Scientist: A tryptophan sits between a loop and a positively charged helix on our target, a putative pre-16S rRNA nuclease.

The target sequence is: MTSQTLLAFDFGTKRIGAAVGQSITCTANILNTIPAKEGIPNWDTIEALLKEWQPDTVIVGLPLNMDGTENELCRRAKKFGNRIHGRFRVPVEMFDERLTTREAKELAWEEGHKGNYANDPVDSIAARLILESWWRQHPPTP

The starting 70-residue minibinder is: QRPFTAEERYLLQYAEEVLLDFLDDLGEILAAGRRGPGARRRARAEIRALRRETARRYTSAMRELRRSRQ

Structure prediction before any mutation:
Amino acid sequence: MTSQTLLAFDFGTKRIGAAVGQSITCTANILNTIPAKEGIPNWDTIEALLKEWQPDTVIVGLPLNMDGTENELCRRAKKFGNRIHGRFRVPVEMFDERLTTREAKELAWEEGHKGNYANDPVDSIAARLILESWWRQHPPTP
Amino acid sequence: QRPFTAEERYLLQYAEEVLLDFLDDLGEILAAGRRGPGARRRARAEIRALRRETARRYTSAMRELRRSRQ
Repeated sequence: MTSQTLLAFDFGTKRIGAAVGQSITCTANILNTIPAKEGIPNWDTIEALLKEWQPDTVIVGLPLNMDGTENELCRRAKKFGNRIHGRFRVPVEMFDERLTTREAKELAWEEGHKGNYANDPVDSIAARLILESWWRQHPPTP
Repeated sequence: QRPFTAEERYLLQYAEEVLLDFLDDLGEILAAGRRGPGARRRARAEIRALRRETARRYTSAMRELRRSRQ
């Protein structure tokens, strides 16, 4: 099993949060939040991130209802992931966002309001949480 | 003939995605509507809403593109 670079997105209709991470260290760093118009980003921006980071897998958050049923945002998040795979031929995995804790989300929210970020970073902090939670569910082999 | 700017390319990409979303969503609605008469009625209402929203999104993007090309 080789070291992997992961790129995660927290999908939203107005903004898409982004984070990049390395499986060998289980560390993740936020990236600039990506503007979207009704769930559609500038695909040149997505392409530039993929070229820069060369991720082995892209993780897209799936915002399921607490009872596990899907909603409209889930459908759009899946479409976003499918477009990444179709446009750029990168493996994409959906990640159940219910696997993050309320306490982790609250800490991320507080971090977003204390940092000196160029954009509202809350969505990108959420993308970082997705990566951190992913490693809890998929621990990398040392 | 001037090349499209980065913003104009985004508008074109956006308009294309709106049409692709329409086709995907329409297929899903039609499949759901085959489950019975109640589902068919809901599907018809959903198609009307989908058409209206798709037209709004597409027309808005194309109007913005035309203003940019002026």

Colleague: Every structure and effect here is a computed prediction, with no laboratory measurement behind it. The binder's first helix runs along the site, and its second supplies positions 53, 56, 57 and 64 beside the target loop.

Scientist: The start is our working design. Its Glu17 touches target Ile40 and Trp43 and salt-bridges Arg83 and Arg87, while its Glu53 lies near target Glu38. Does E17M+E53R retain less affinity?

Colleague: No, predicted affinity is about the same. Met17 rests against target Ile40 and Arg83, and Arg53 makes no lasting contact. Relieved repulsion may offset the lost salt bridges.

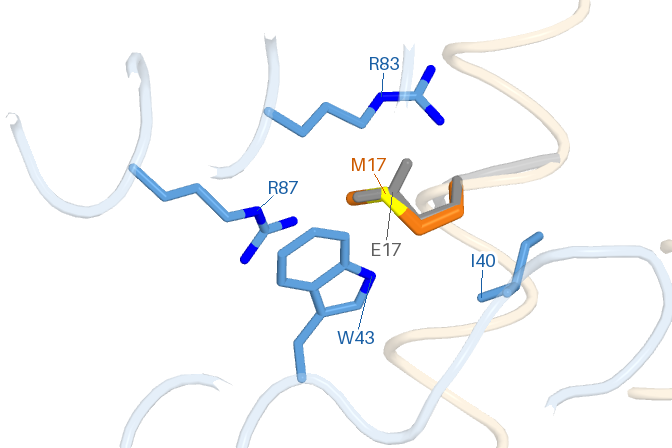
E17M beside target Ile40, Trp43, Arg83 and Arg87, with the old side chain gray, the new orange and target residues blue. Each close-up shows one of several predicted models, with close polar atoms joined by dashes; a bond that most other predictions lack is treated as absent in the text.

Scientist: Binder Ala6 has no stable contact. Does A6S make the binder less sticky?

Colleague: No, it is modelled as about equally sticky. Ser6 only grazes target Asn42, probably too lightly to matter.

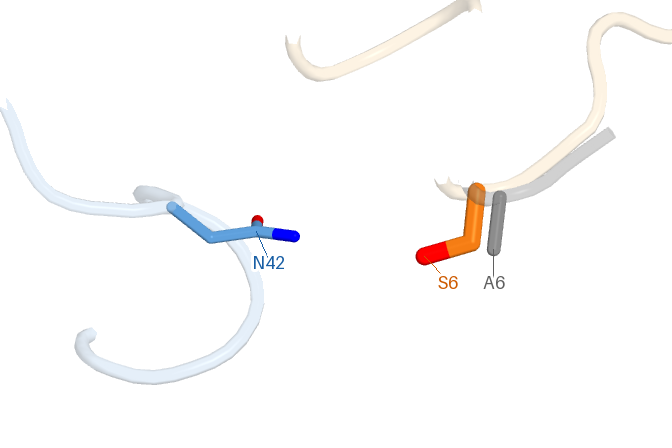
A6S beside target Asn42.

Scientist: Binder Tyr10 lies on the target loop, hydrogen-bonding to the backbone of Lys37 and Ile40. Binder Asp21 pairs with target Lys79 and Arg83. How does Y10W+D21N compare?

Colleague: It is predicted to outperform the working design, and replaces it. Trp10 covers target Pro35, Ala36, Lys37, Pro41 and Asn42 and bonds to the backbone of Ile40 and Pro41. Asn21 hydrogen-bonds to target Arg83. The broader ring may fit the loop better, but either mutation could be responsible.

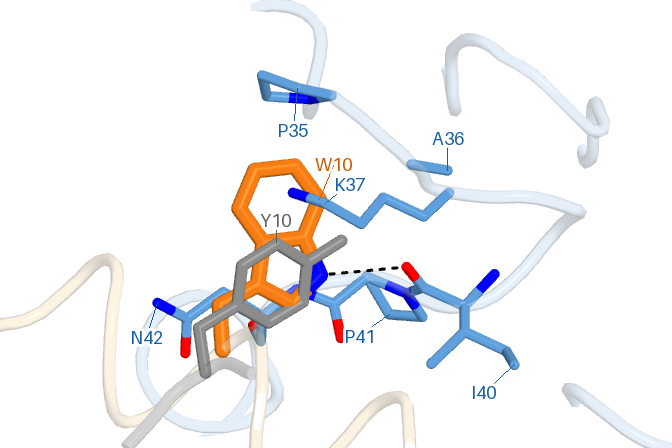
Y10W beside target Pro35, Ala36, Lys37, Ile40, Pro41 and Asn42.

Scientist: Binder Tyr14 leans on target Lys37, Glu38 and Ile40, hydrogen-bonding to Glu38. Is A6S+Y14V good or bad for binding?

Colleague: Good, by prediction, and both mutations carry forward. Ser6 hydrogen-bonds to target Asn42, Val14 keeps target Lys37 and Ile40, and binder Glu7 and Leu11 now reach that lysine. Since A6S alone changed little earlier, the smaller valine may be letting the helix settle differently.

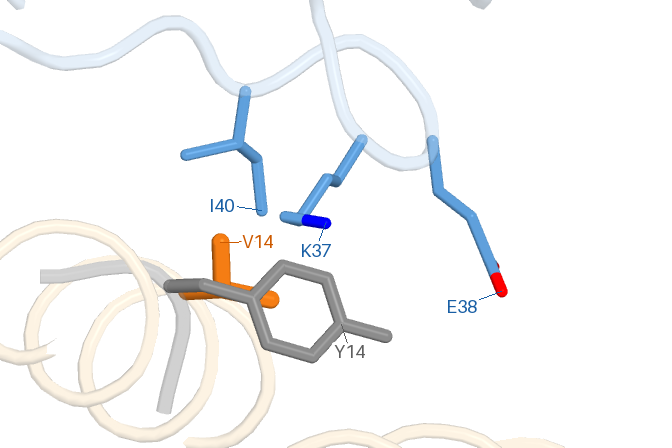
Y14V beside target Lys37, Glu38 and Ile40.

Scientist: Binder Glu7 pairs with target Lys37, and binder Arg57 with target Glu38, close to Arg76. Assume E7D+R57Y is introduced. Is binding predicted to drop?

Colleague: No, it is predicted to stay roughly level. The shorter Asp7 loses its partner, while Tyr57 touches and hydrogen-bonds to target Glu38. Less repulsion from target Arg76 may compensate.

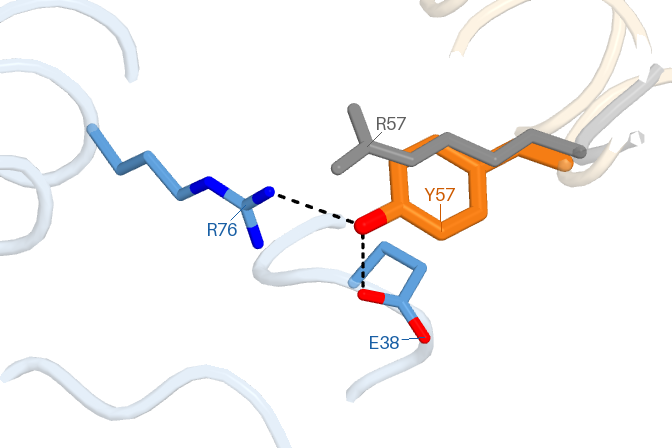
R57Y beside target Glu38 and Arg76.

Scientist: In the binder, Glu8 has no regular partner, Trp10 and Val14 cover the target loop, and Asn21 meets target Lys79 and Arg83. Does E8D+W10Y+V14Y+N21D retain less affinity?

Colleague: Yes, far less is predicted. Asp8 stays free and the restored residues recover roughly their starting contacts, but binder Ser6, Glu7 and Leu11 lose the loop. That may contribute, though no single mutation can be blamed.

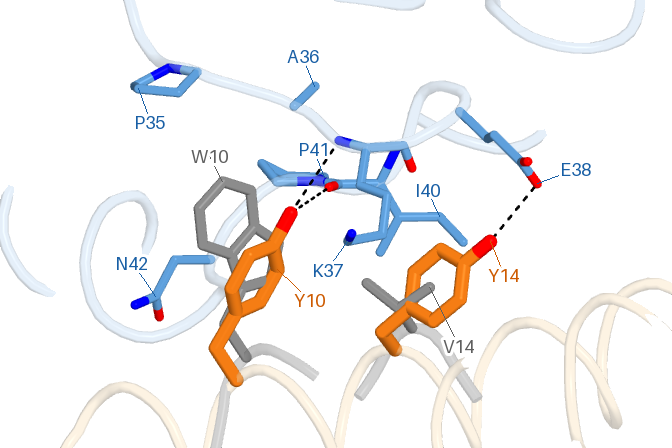
W10Y+V14Y beside the target loop, including Lys37, Glu38, Ile40 and Pro41.

Scientist: Binder Asp25 salt-bridges target Arg75 and Lys79. Is the D25R mutant less sticky?

Colleague: Yes, it is expected to be much less sticky. Arg25 lies against target Arg75, but both bridges vanish, and binder Asn21 and Asp24 lose their contacts too. This positive patch probably repels another positive charge.

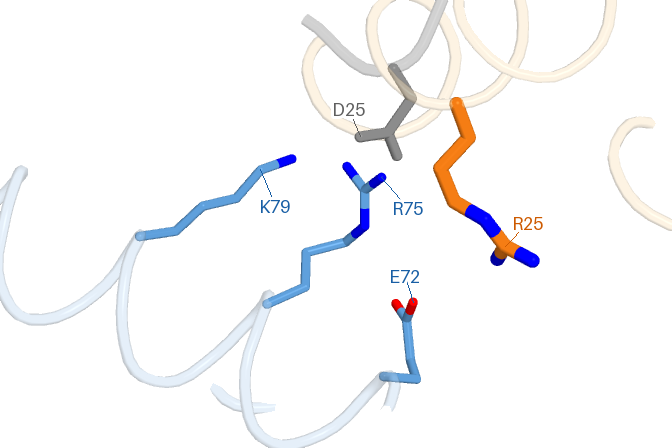
D25R beside target Glu72, Arg75 and Lys79.

Scientist: Binder Trp10 spans the target loop from Pro35 to Asn42. Evaluate W10Y alone.

Colleague: It probably matches the working design in predicted binding. Tyr10 gives up target Pro35 and Ala36 but still covers Lys37, Pro41 and Asn42 and bonds to the backbone. Either hydrogen-bonding ring seems adequate, so W10Y alone is unlikely to explain the earlier four-mutation loss.

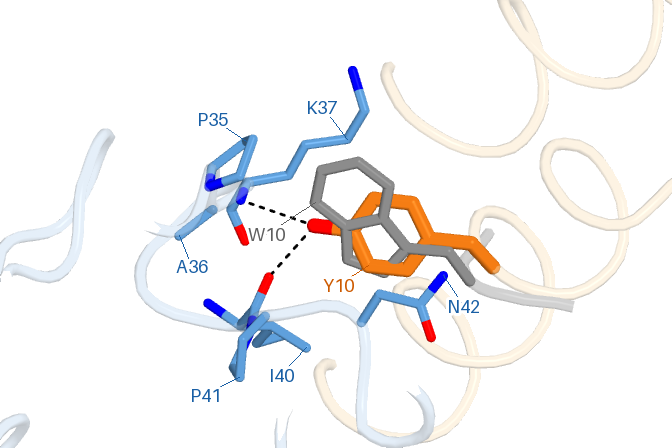
W10Y beside target Pro35, Ala36, Lys37, Ile40, Pro41 and Asn42.

Scientist: Binder Glu7 and Trp10 hold the target loop, and binder Gln13 and Glu17 hydrogen-bond to target Trp43. Good or bad for binding: E7D+W10H+Q13V+E17N?

Colleague: Very bad, in the prediction. The mutant cannot be placed reliably, so its contacts are unknown. Shortening all four side chains may remove too much of the interface.

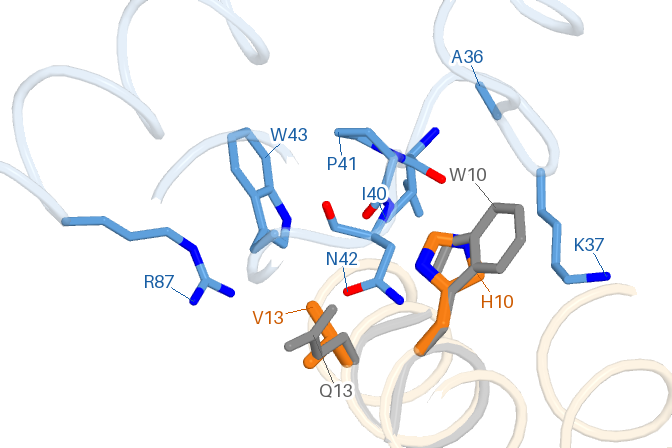
W10H+Q13V laid onto the earlier design's pose, near target Lys37, Ile40, Pro41, Trp43 and Arg87.

Scientist: Binder Trp10 and Arg57 contact the loop, Glu17 reaches target Trp43 and Arg83, and binder Asn21 shares that arginine. With W10Y+E17A+N21D+R57L, is binding predicted to drop?

Colleague: Yes, it is predicted to drop sharply, with no trustworthy arrangement to inspect. Alanine at 17 offers neither glutamate's charge nor methionine's bulk, which is one possible cause among several.

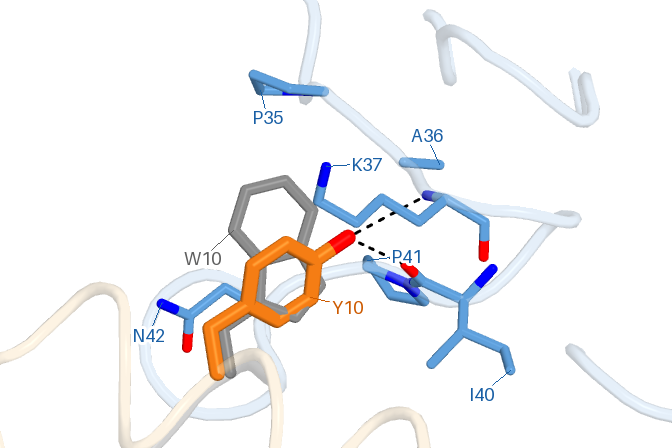
W10Y beside target Pro35, Ala36, Lys37, Ile40, Pro41 and Asn42.

Scientist: Binder Val18 brushes target Ile40, the binder's Asp24 and Asp25 pair with the positive patch, and its Glu64 with target Lys37. Does V18P+D24G+D25T+E64H retain less affinity?

Colleague: Yes, computed affinity is far lower, and the binder's placement is uncertain. Three acids disappear, and proline and glycine tend to destabilize helices, so both charge and shape may suffer.

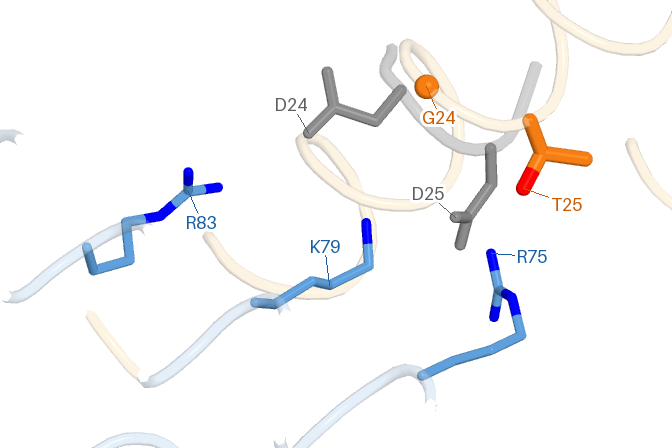
D24G+D25T laid onto the earlier design's pose, near target Arg75, Lys79 and Arg83.

Scientist: Binder Ser6 hydrogen-bonds to target Asn42, and binder Asn21 to target Arg83. Does S6Q+N21Q make it less sticky?

Colleague: No, about equally sticky in the model. Gln6 skims target Asn42, Gln21 touches only target Lys79, and binder Glu17 loses its bond to target Trp43. A new salt bridge from binder Glu16 to target Arg87 may help balance this.

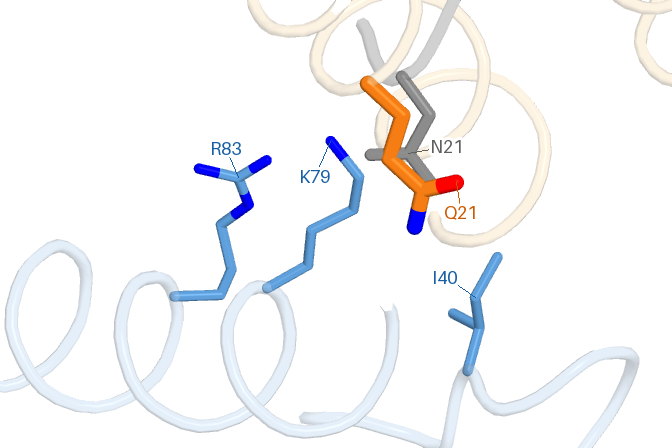
N21Q beside target Ile40, Lys79 and Arg83.

Scientist: Binder Ser6 bonds to target Asn42, and binder Arg9 pairs with target Asp44. How does S6H+R9K compare?

Colleague: It is predicted to underperform the working design. His6 keeps the hydrogen bond, but Lys9 finds no steady partner. Arginine's reach may matter, although the two mutations are not separated.

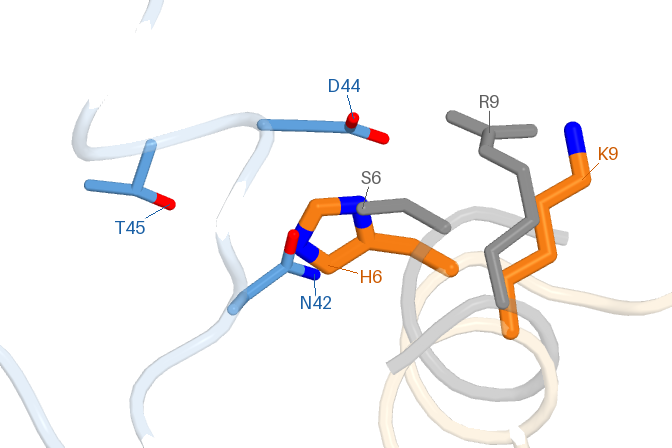
S6H+R9K beside target Asn42, Asp44 and Thr45.

Scientist: Binder Arg57 salt-bridges target Glu38 and sits near target Arg76. Is R57M good or bad for binding?

Colleague: Good, as computed, and this becomes the working design. Met57 still rests on target Glu38, probably benefiting from contact without repulsion from Arg76. Tyrosine also removed that charge, but E7D may have masked any gain.

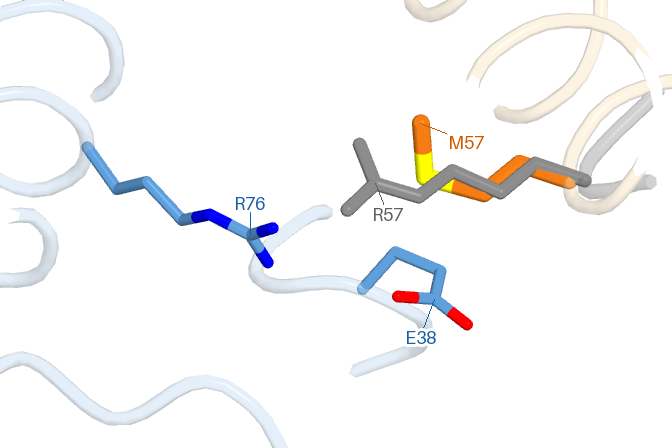
R57M beside target Glu38 and Arg76.

Scientist: Binder Asn21 meets target Lys79 and Arg83, and binder Arg56 pairs with target Glu38. Assume N21Q+R56H is introduced. Should binding drop?

Colleague: Yes, a large drop is predicted. Gln21 keeps only target Lys79, His56 has no stable contact, and binder Glu17 again loses its bond to target Trp43. N21Q was tolerated alongside S6Q, so losing the remaining salt bridge to target Glu38 may contribute.

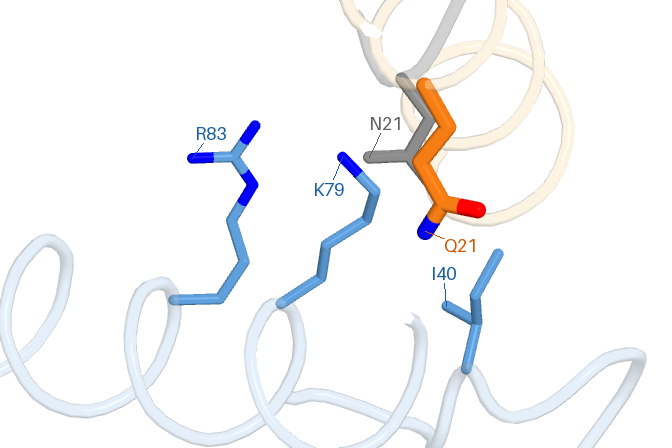
N21Q beside target Ile40, Lys79 and Arg83.

Scientist: Binder Leu23 and Gly27 make no lasting contact, Asp24 now only grazes target Lys79 and Arg83, and binder Glu53 sits near target Glu38. Does L23A+D24E+G27P+E53H retain less affinity?

Colleague: No, it is predicted to hold more, and all four carry forward. Glu24 salt-bridges target Lys79 and Arg83, His53 lies against target Glu38, and binder Ala23 and Pro27 remain unengaged. Longer reach and relieved repulsion are plausible reasons, neither isolated. Binder Arg56 loses its bridge here, so that contact is not always needed.

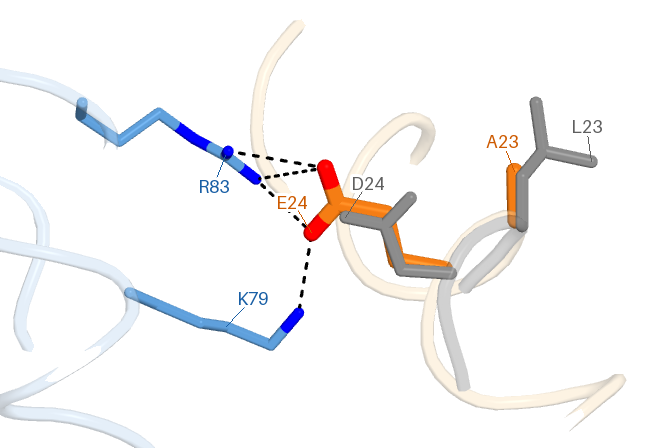
D24E+L23A with target Lys79 and Arg83.

Scientist: Binder Glu7 pairs with target Lys37, which binder Leu11 brushes, and binder Glu24 and Asp25 bridge the positive patch. Is E7Y+L11K+E24L+D25L less sticky?

Colleague: Yes, far less by prediction, and no dependable placement emerges. Leucines cannot replace those salt bridges, and Lys11 may repel target Lys37.

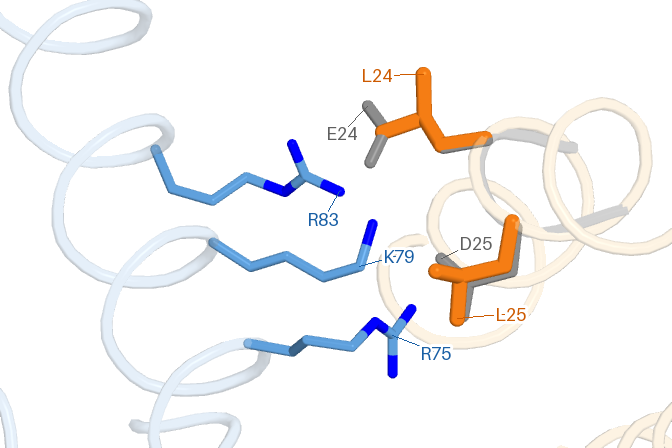
E24L+D25L laid onto the earlier design's pose, near target Arg75, Lys79 and Arg83.

Scientist: Which design is best overall?

Colleague: The one carrying A6S+Y10W+Y14V+D21N+L23A+D24E+G27P+E53H+R57M. It is predicted to bind far better than the start, with a confidently modelled interface.

Its sequence is: QRPFTSEERWLLQVAEEVLLNFAEDLPEILAAGRRGPGARRRARAEIRALRRHTARMYTSAMRELRRSRQ

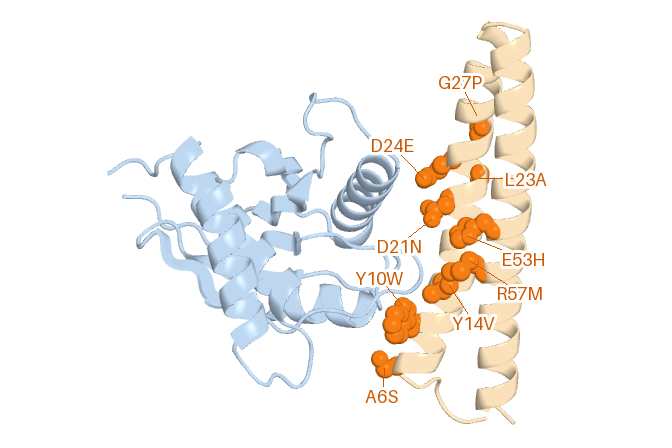
The final complex, with the target pale blue, the binder pale orange and side chains that differ from the start as orange spheres.

Scientist: What does this target want from a binder?

Colleague: Against the target loop, the predictions favor tryptophan or tyrosine at binder position 10 and a compact valine at 14, supported by Ser6, Glu7 and Arg9, which meet target Asn42, Lys37 and Asp44 respectively. Binder Gln13 and Glu17 hold target Trp43, though methionine at 17 was tolerated in one pairing.

Opposite target Arg75, Lys79 and Arg83, they favor binder acids at 24 and 25, with a neutral Asn21 alongside. Near target Glu38, they favor methionine at 57 and, less certainly, histidine at 53.

They argue against a positive charge at 25 and against combinations that strip those acids or shrink the side chains around target Trp43. Replacing binder Arg9 or Arg56 also looks risky, though that evidence comes only from paired mutations.